The starting design is a 65-residue helical minibinder that sits against an acetyltransferase (GNAT) family protein from Solirubrobacter.

Target: MRIRHVRAHEAERLREIRLRSLATDPDAFGATFEGDASRPADWWERGARRSEQGGQRTFVIVDDADRWLGMALVRPDDESPGDAVINAMWVAPEARRQGMGRALLEACVEWAGERRFRAVNLAVRISNAPARAAYAAAGFAFERAERDEYRLKRRLV

Starting design: MKKFKTKEEAEKAFEEFAEKFAEWYFDGENEEELLKLFRELKDYFKKYYPEEFESYYEYLKDLED

Predicted complex (target, then binder):
């Protein structure tokens, strides 16, 4: 397995991995399967183009047959100018425990560092102590609570 | 149930557990060590941190059988 980014022509596959993540782990996300399934094709096409053009990046875990087994989106954080934010972090069950979750996070952090963001932000459910421990080990520290989530930050500068 | 002499000793034990959990979570490494720590700490987790226990138990329950 390896990490690569979504290319401009891969919008349908982007939709498929996103919908698989929502079907497999619906409680991990604020978005819903039904909400994202109803998005028009050009919404996904814009996402794929932005990933290739470098204004944001969607990384995917791929196997030797180029099957997609996980994803993470990294983009400018509209709520914290000068920071990046990770969304849609997911690893398929068959790809877990093999270093790929850490590899996705590091790819997002590297992308943000190359673009001179000051930090990378993410959100995790307060009730999810195991995920909070995993993100802490990946260098993300508590910054604030907001509703049912912690906002975590990994500083790059 | 494991007993701790100080609050700091208990906190260090939970920090070691959390580090081993993250290694297992990401890489699948140190599973035997992680389960040993979990068994040593789980009565303490159940009693003093029941919601955190349930979260960790959800990940680890299938490894104990």
């Amino acid at each position: 397995m390896r990490i690569r980014h979504v290319r401009a022509h891969e919008a349908e596959r982007l939709r498929e991995i996103r919908l698989r993540s929502l079907a497999t782990d619906p409680d991990a996300f604020g978005a819903t399967f039904e909400g994202d399934a109803s998005r028009p094709a050009d919404w996904w096409e814009r996402g794929a183009r932005r990933s290739e053009q470098g204004g944001q990046r969607t990384f995917v875990i791929v196997d030797d047959a180029d099957r997609w087994l996980g994803m993470a989106l990294v983009r400018p954080d509209d709520e914290s100018p000068g920071d990046a934010v990770i969304n849609a972090m997911w690893v398929a069950p068959e790809a877990r425990r093999q270093g790929m979750g850490r590899a996705l996070l590091e790819a997002c952090v590297e992308w943000a560092g190359e673009r001179r963001f000051r930090a990378v932000n993410l959100a995790v459910r307060i009730s999810n102590a195991p995920a909070r421990a995993a993100y802490a080990a990946a260098g993300f520290a508590f910054e604030r609570a907001e509703r049912d989530e912690y906002r975590l930050k990994r500083r790059l500068v | 149930m494991k007993k701790f002499k100080t609050k700091e000793e208990a906190e260090k034990a939970f920090e070691e557990f959390a580090e081993k959990f993250a290694e297992w979570y990401f890489d699948g490494e140190n599973e035997e060590e992680l389960l040993k720590l979990f068994r040593e700490l789980k009565d303490y987790f159940k009693k003093y941190y029941p919601e955190e226990f349930e979260s960790y138990y959800e990940y680890l329950k299938d490894l104990e059988d």

Below, residues numbered up to 65 are the binder's, and all higher numbers are the target's. The end of binder helix 1 meets the target's R97–G99 loop, with F26 lying among G101, R102, L105, A134 and A138, and D27 forming a salt bridge with R102. Helix 3 rests on A129 and P130, where E52 pairs with R132. Every structure and outcome here is computed, and none is measured. The starting design serves as the first lead.

Benchmarked against the current lead, the A18S/E52W variant ranks far lower for predicted binding. A18 only grazed A133, while E52 packed on A129 and paired with R132. The variant has no reliable placement on the target. Trading a charge partner for a bulky indole is a plausible cause, but A18S may contribute.

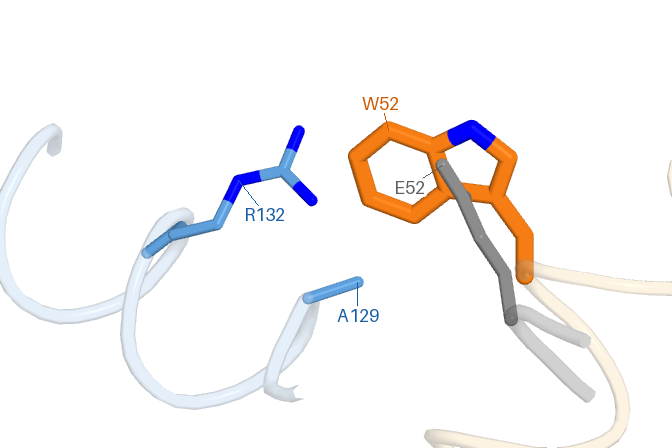
E52W beside target A129 and R132, with the old side chain gray, the new one orange and target residues blue. Dashes in these pictures mark polar contacts in a single prediction; the discussion ignores those that don't recur across predictions.

In the A22S variant, predicted recognition of the target is poorer than in the current lead. A22 brushed R102, A133, A134 and A137. Serine packs on A134, but F26 loses contact with A138. A hydroxyl probably suits this alanine-rich surface poorly.

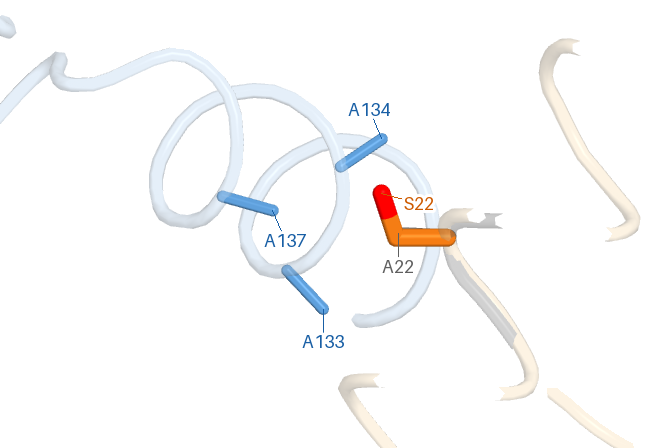
A22S with target A133, A134 and A137.

The Y25W/D27V variant should bind far less tightly than the current lead. Y25 packed on A134 and hydrogen-bonded to R97 through the backbone, and D27 paired with R102. No dependable pose emerges, so the larger ring and the lost charge cannot be weighed separately.

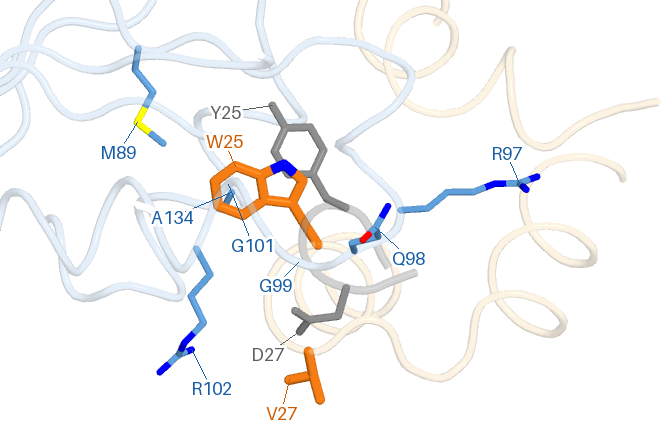
Y25W/D27V with target R97–G99, R102 and A134.

Set against the current lead, the E52D/Y56F variant ranks about equally for predicted binding. The shorter D52 keeps both the A129 contact and the R132 salt bridge. F56 covers A129 and P130 as tyrosine did and adds A133, suggesting that the hydroxyl is dispensable here. Neither substitution is kept.

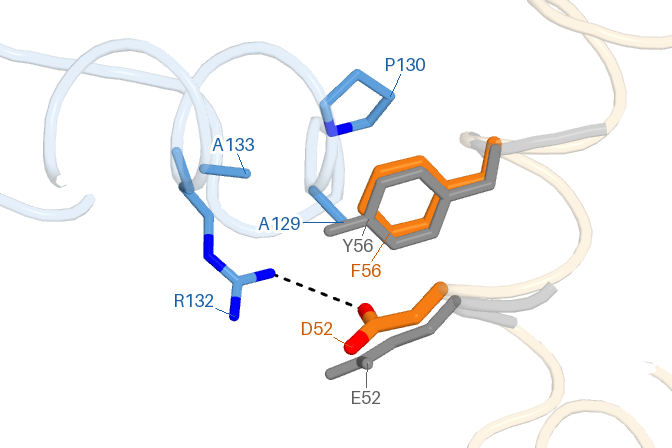
E52D/Y56F with target A129, P130, R132 and A133.

In the Y25S/Y59W variant, modelled recognition is far poorer than in the current lead. Y25 lay on A134 and Y59 on P130, and the variant cannot be placed with confidence. Removing one ring may leave a gap, and enlarging the other may crowd the proline.

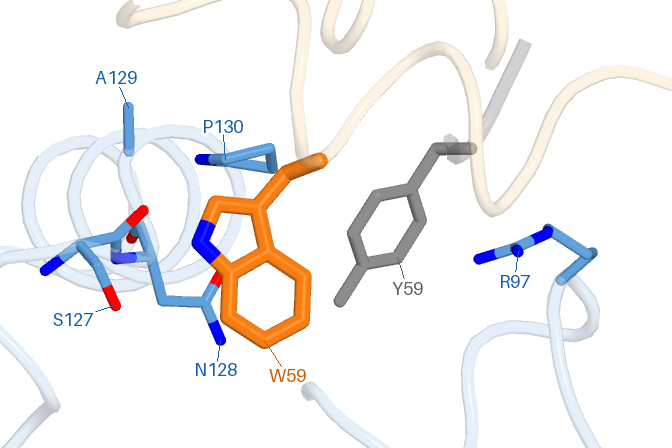
Y59W, laid onto the earlier design's pose, with target R97 and S127–P130.

The F26A variant is expected to bind far less tightly than the current lead. The phenyl ring filled the space between G101, R102, L105, A134 and A138, which a methyl group cannot span. This substitution alone leaves no credible pose, pointing to position 26 as an anchor.

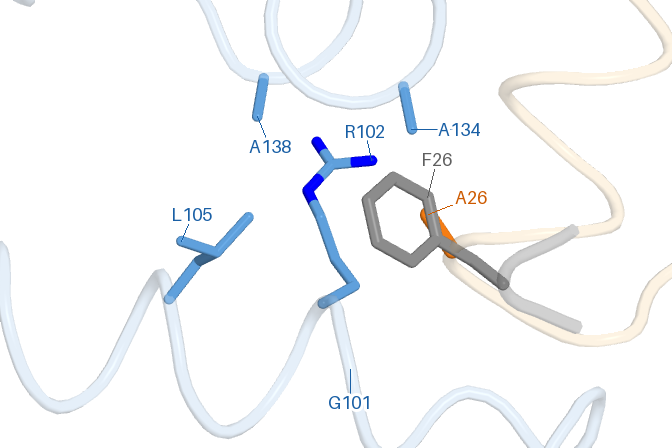
F26A with target G101, R102, L105, A134 and A138.

Compared with the current lead, the F26D/D27Y variant ranks lower for predicted binding. D26 keeps the backbone hydrogen bonds to Q98 and G99 and takes over the R102 salt bridge, while Y27 packs on G99 and R102. These contacts seem to preserve the pose without making up for the vacated hydrophobic pocket.

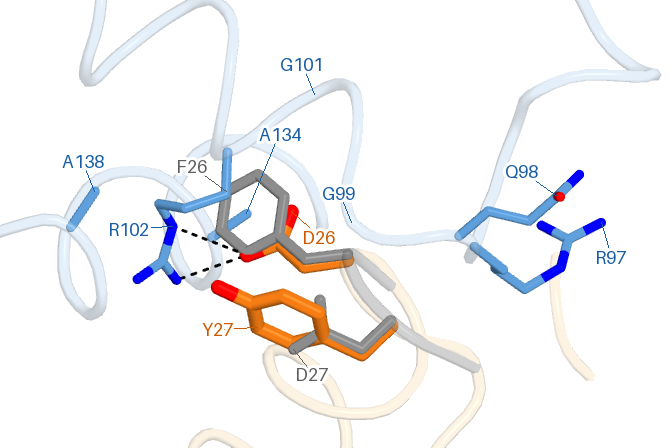
F26D/D27Y with target R97–G99, G101, R102, A134 and A138.

In the F21L variant, predicted recognition is about equal to that of the current lead. Leucine keeps the P130 contact and adds A133. Y25 gains P130 and A131, and Y59 gains N128, but F26 loses L105 and A138, and E52 loses A129. The shifts appear to cancel, and F21 stays.

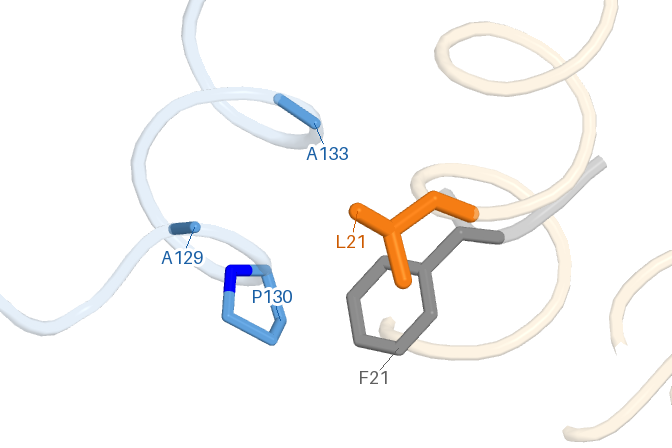
F21L with target A129, P130 and A133.

The F26W variant should bind more tightly than the current lead. The indole keeps the phenyl ring's packing partners, extends to M89 and Y135, and hydrogen-bonds to the backbone of A134. Fuller packing and a satisfied ring NH likely outweigh the loss of the Q98 backbone bond and of the salt bridge from E52 to R132. This design becomes the lead.

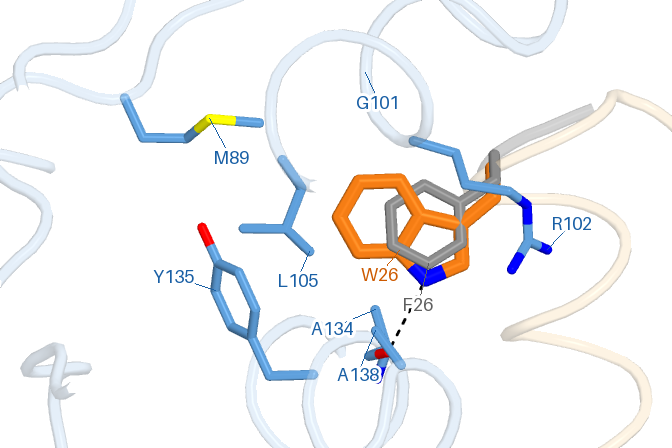
F26W with target M89, G101, R102, L105, A134, Y135 and A138.

Benchmarked against the current lead, the G28L/Y56I variant ranks far lower for predicted binding. G28 made a backbone hydrogen bond with R97, and Y56 covered A129 and P130. The variant finds no convincing pose. Leucine may strain a turn suited to glycine, or isoleucine may be a poor replacement for a flat ring.

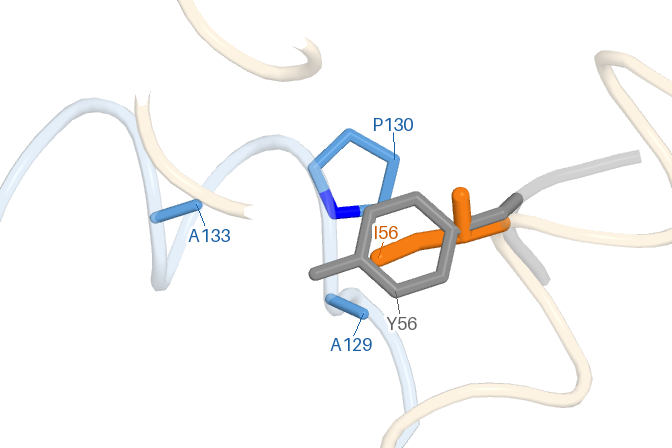
Y56I with target A129, P130 and A133.

In the F21M/D27T variant, computed recognition roughly matches that of the current lead. Methionine still packs on P130, but threonine gives up the R102 salt bridge and only skims R97–G99. Y25 gains P130 and A131 and E52 regains R132, while W26 loses M89 and S55 loses P130. The D27 charge thus looks replaceable in this setting, though neither substitution is kept.

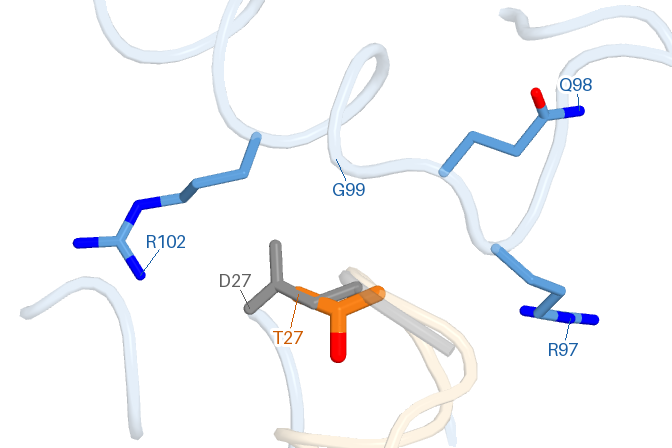
D27T with target R97, Q98, G99 and R102.

The W24F/E52D variant is predicted to bind more tightly than the current lead. F24 packs on R97 as tryptophan did, and D52 stays on A129 while restoring the R132 salt bridge. Y25 gives up its bond to R97 but gains P130 and A131, and S55 trades P130 packing for a hydrogen bond to the A129 backbone. The restored ion pair may help, but neither substitution is tested alone. Both are carried forward in the new lead.

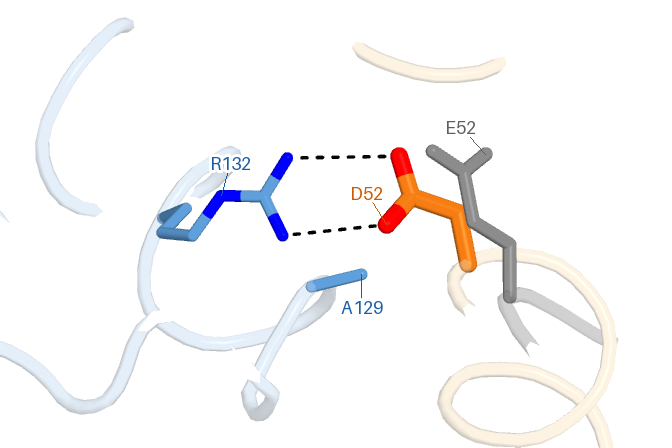
E52D with target A129 and R132.

Next to the current lead, the F21I/F24I variant ranks far lower for predicted binding. I21 still packs on P130, but I24 hardly reaches R97, and Y59 loses a hydrogen bond that it makes to R97 in the lead. An aromatic face probably supports this arginine better, and two β-branched residues may also weaken helix 1.

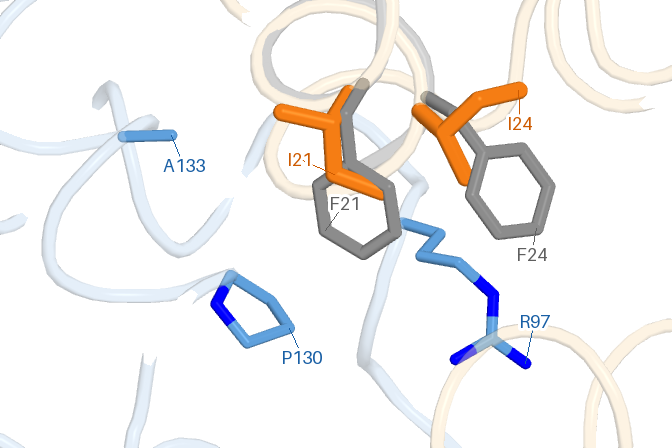
F21I/F24I with target R97, P130 and A133.

In the K42S variant, predicted recognition is far poorer than in the current lead. K42 lies on helix 2 with no persistent target contact, yet the variant has no trustworthy pose. The contacts do not explain this, though an effect on the binder's own fold is possible.

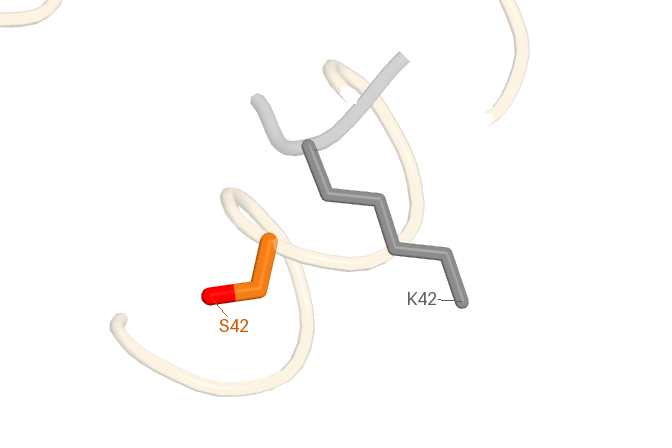
K42S laid onto the earlier design's pose, with no target residue near enough to draw.

The K36E/Y59E variant should bind less tightly than the current lead. Position 36 makes no lasting target contact in either form. E59 replaces tyrosine's hydrogen bond to R97 with a salt bridge and still touches P130, which S55 now also contacts. An exposed ion pair may be worth less than a ring against the proline, although K36E could contribute.

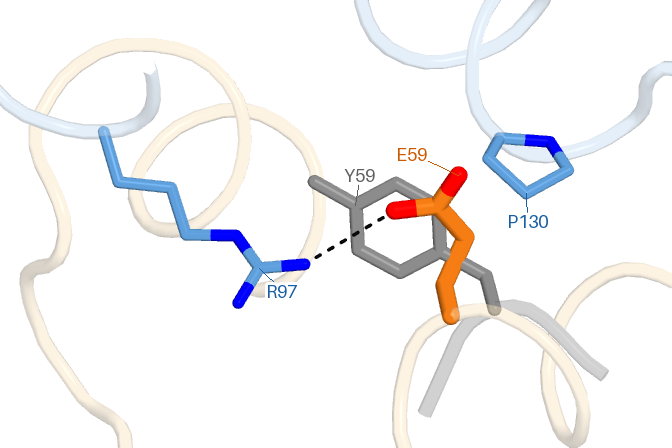
Y59E with target R97 and P130.

Benchmarked against the current lead, the L63N variant ranks about equally for predicted binding. Leucine just grazed R97, whereas asparagine packs on it and forms a hydrogen bond. Near the binder's terminus, such a bond may gain little over bonding to water. L63 stays.

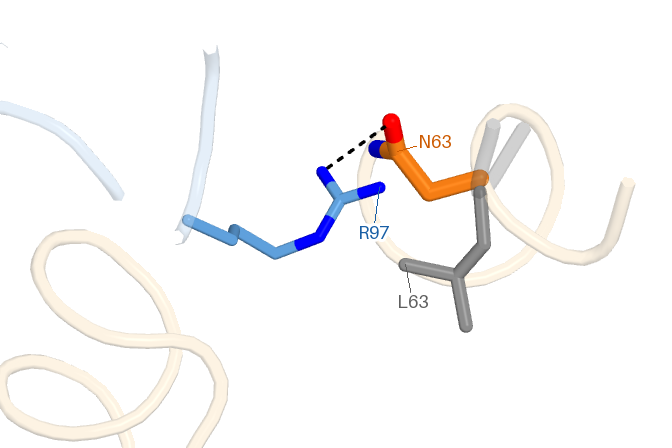
L63N with target R97.

In the S55A/E64L variant, modelled recognition is about equal to that of the current lead. Alanine loses serine's hydrogen bonds to the backbone of S127 and A129 and touches this patch only lightly, while position 64 remains off the interface. Those bonds appear to add little, and the lead is unchanged.

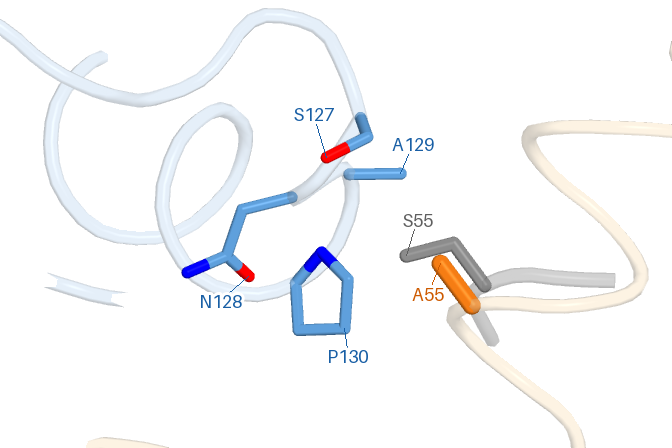
S55A with target S127, N128, A129 and P130.

The Y56F/Y59E variant is expected to bind less tightly than the current lead. F56 again adds A133 to its A129 and P130 contacts. E59 pairs with R97 but leaves P130, and S55 loses its bond to A129. Both designs containing Y59E fall behind, which suggests that the tyrosine is preferred, though neither isolates it.

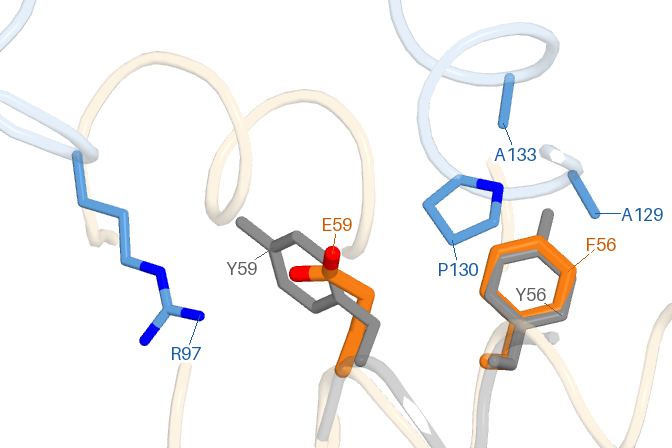
Y56F/Y59E with target R97, A129, P130 and A133.

Compared with the current lead, the A22T/E64D variant ranks far lower for predicted binding. Threonine packs on A133 and A137, which alanine only brushed, while W26 loses M89 and Y135. Position 64 still has no steady contact. As with A22S, extra bulk at 22 may ease the anchor out of its pocket, though E64D cannot be excluded.

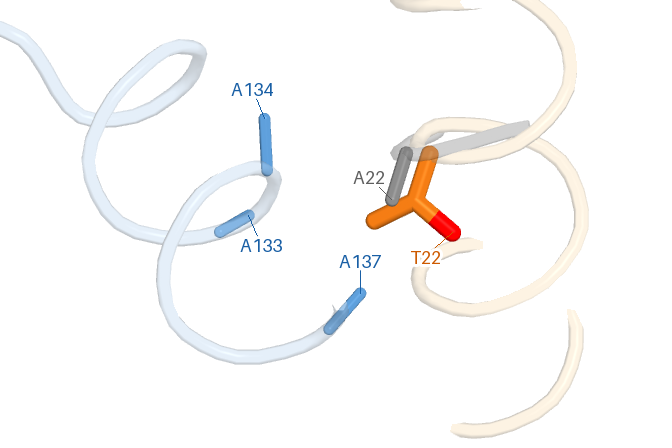
A22T with target A133, A134 and A137.

The best design overall is W24F/F26W/E52D. Its predicted binding ranks far above that of the starting design, and its interface is modelled with confidence.

Final design: MKKFKTKEEAEKAFEEFAEKFAEFYWDGENEEELLKLFRELKDYFKKYYPEDFESYYEYLKDLED

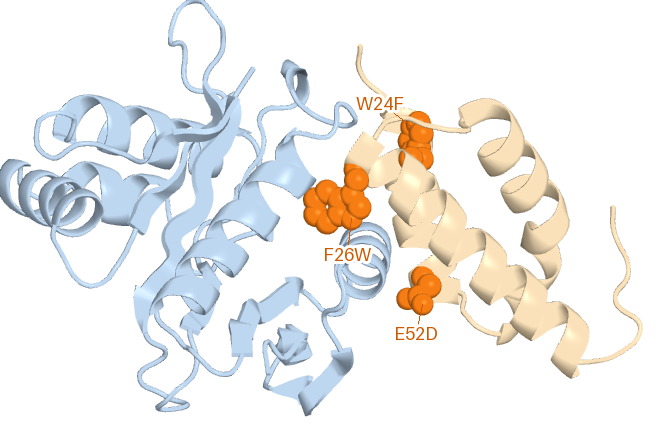
The final complex, with the target pale blue, the binder pale orange and the side chains that differ from the start as orange spheres.

The predictions favor a large aromatic anchor at binder position 26, with tryptophan the best of those tried. It fills the target pocket lined by M89, G101, R102, L105, A134 and Y135 and bonds to the A134 backbone. Around P130 they favor hydrophobic cover: tyrosines at 25 and 59, tyrosine or phenylalanine at 56, and phenylalanine, leucine or methionine at 21. Target R97 is best served by a ring at 24, the Y59 hydrogen bond and the backbone of G28. Aspartate at 52 suits R132, while the D27 salt bridge to R102 and the hydrogen bonds from 55 and 63 look optional.

The predictions disfavor a small or charged residue at 26, serine or threonine in place of A22, and serine in place of K42, despite its distance from the target. On the weaker evidence of paired substitutions, they also disfavor replacing interface rings with isoleucine, serine or glutamate, and adding bulk at 25, 28, 52 or 59.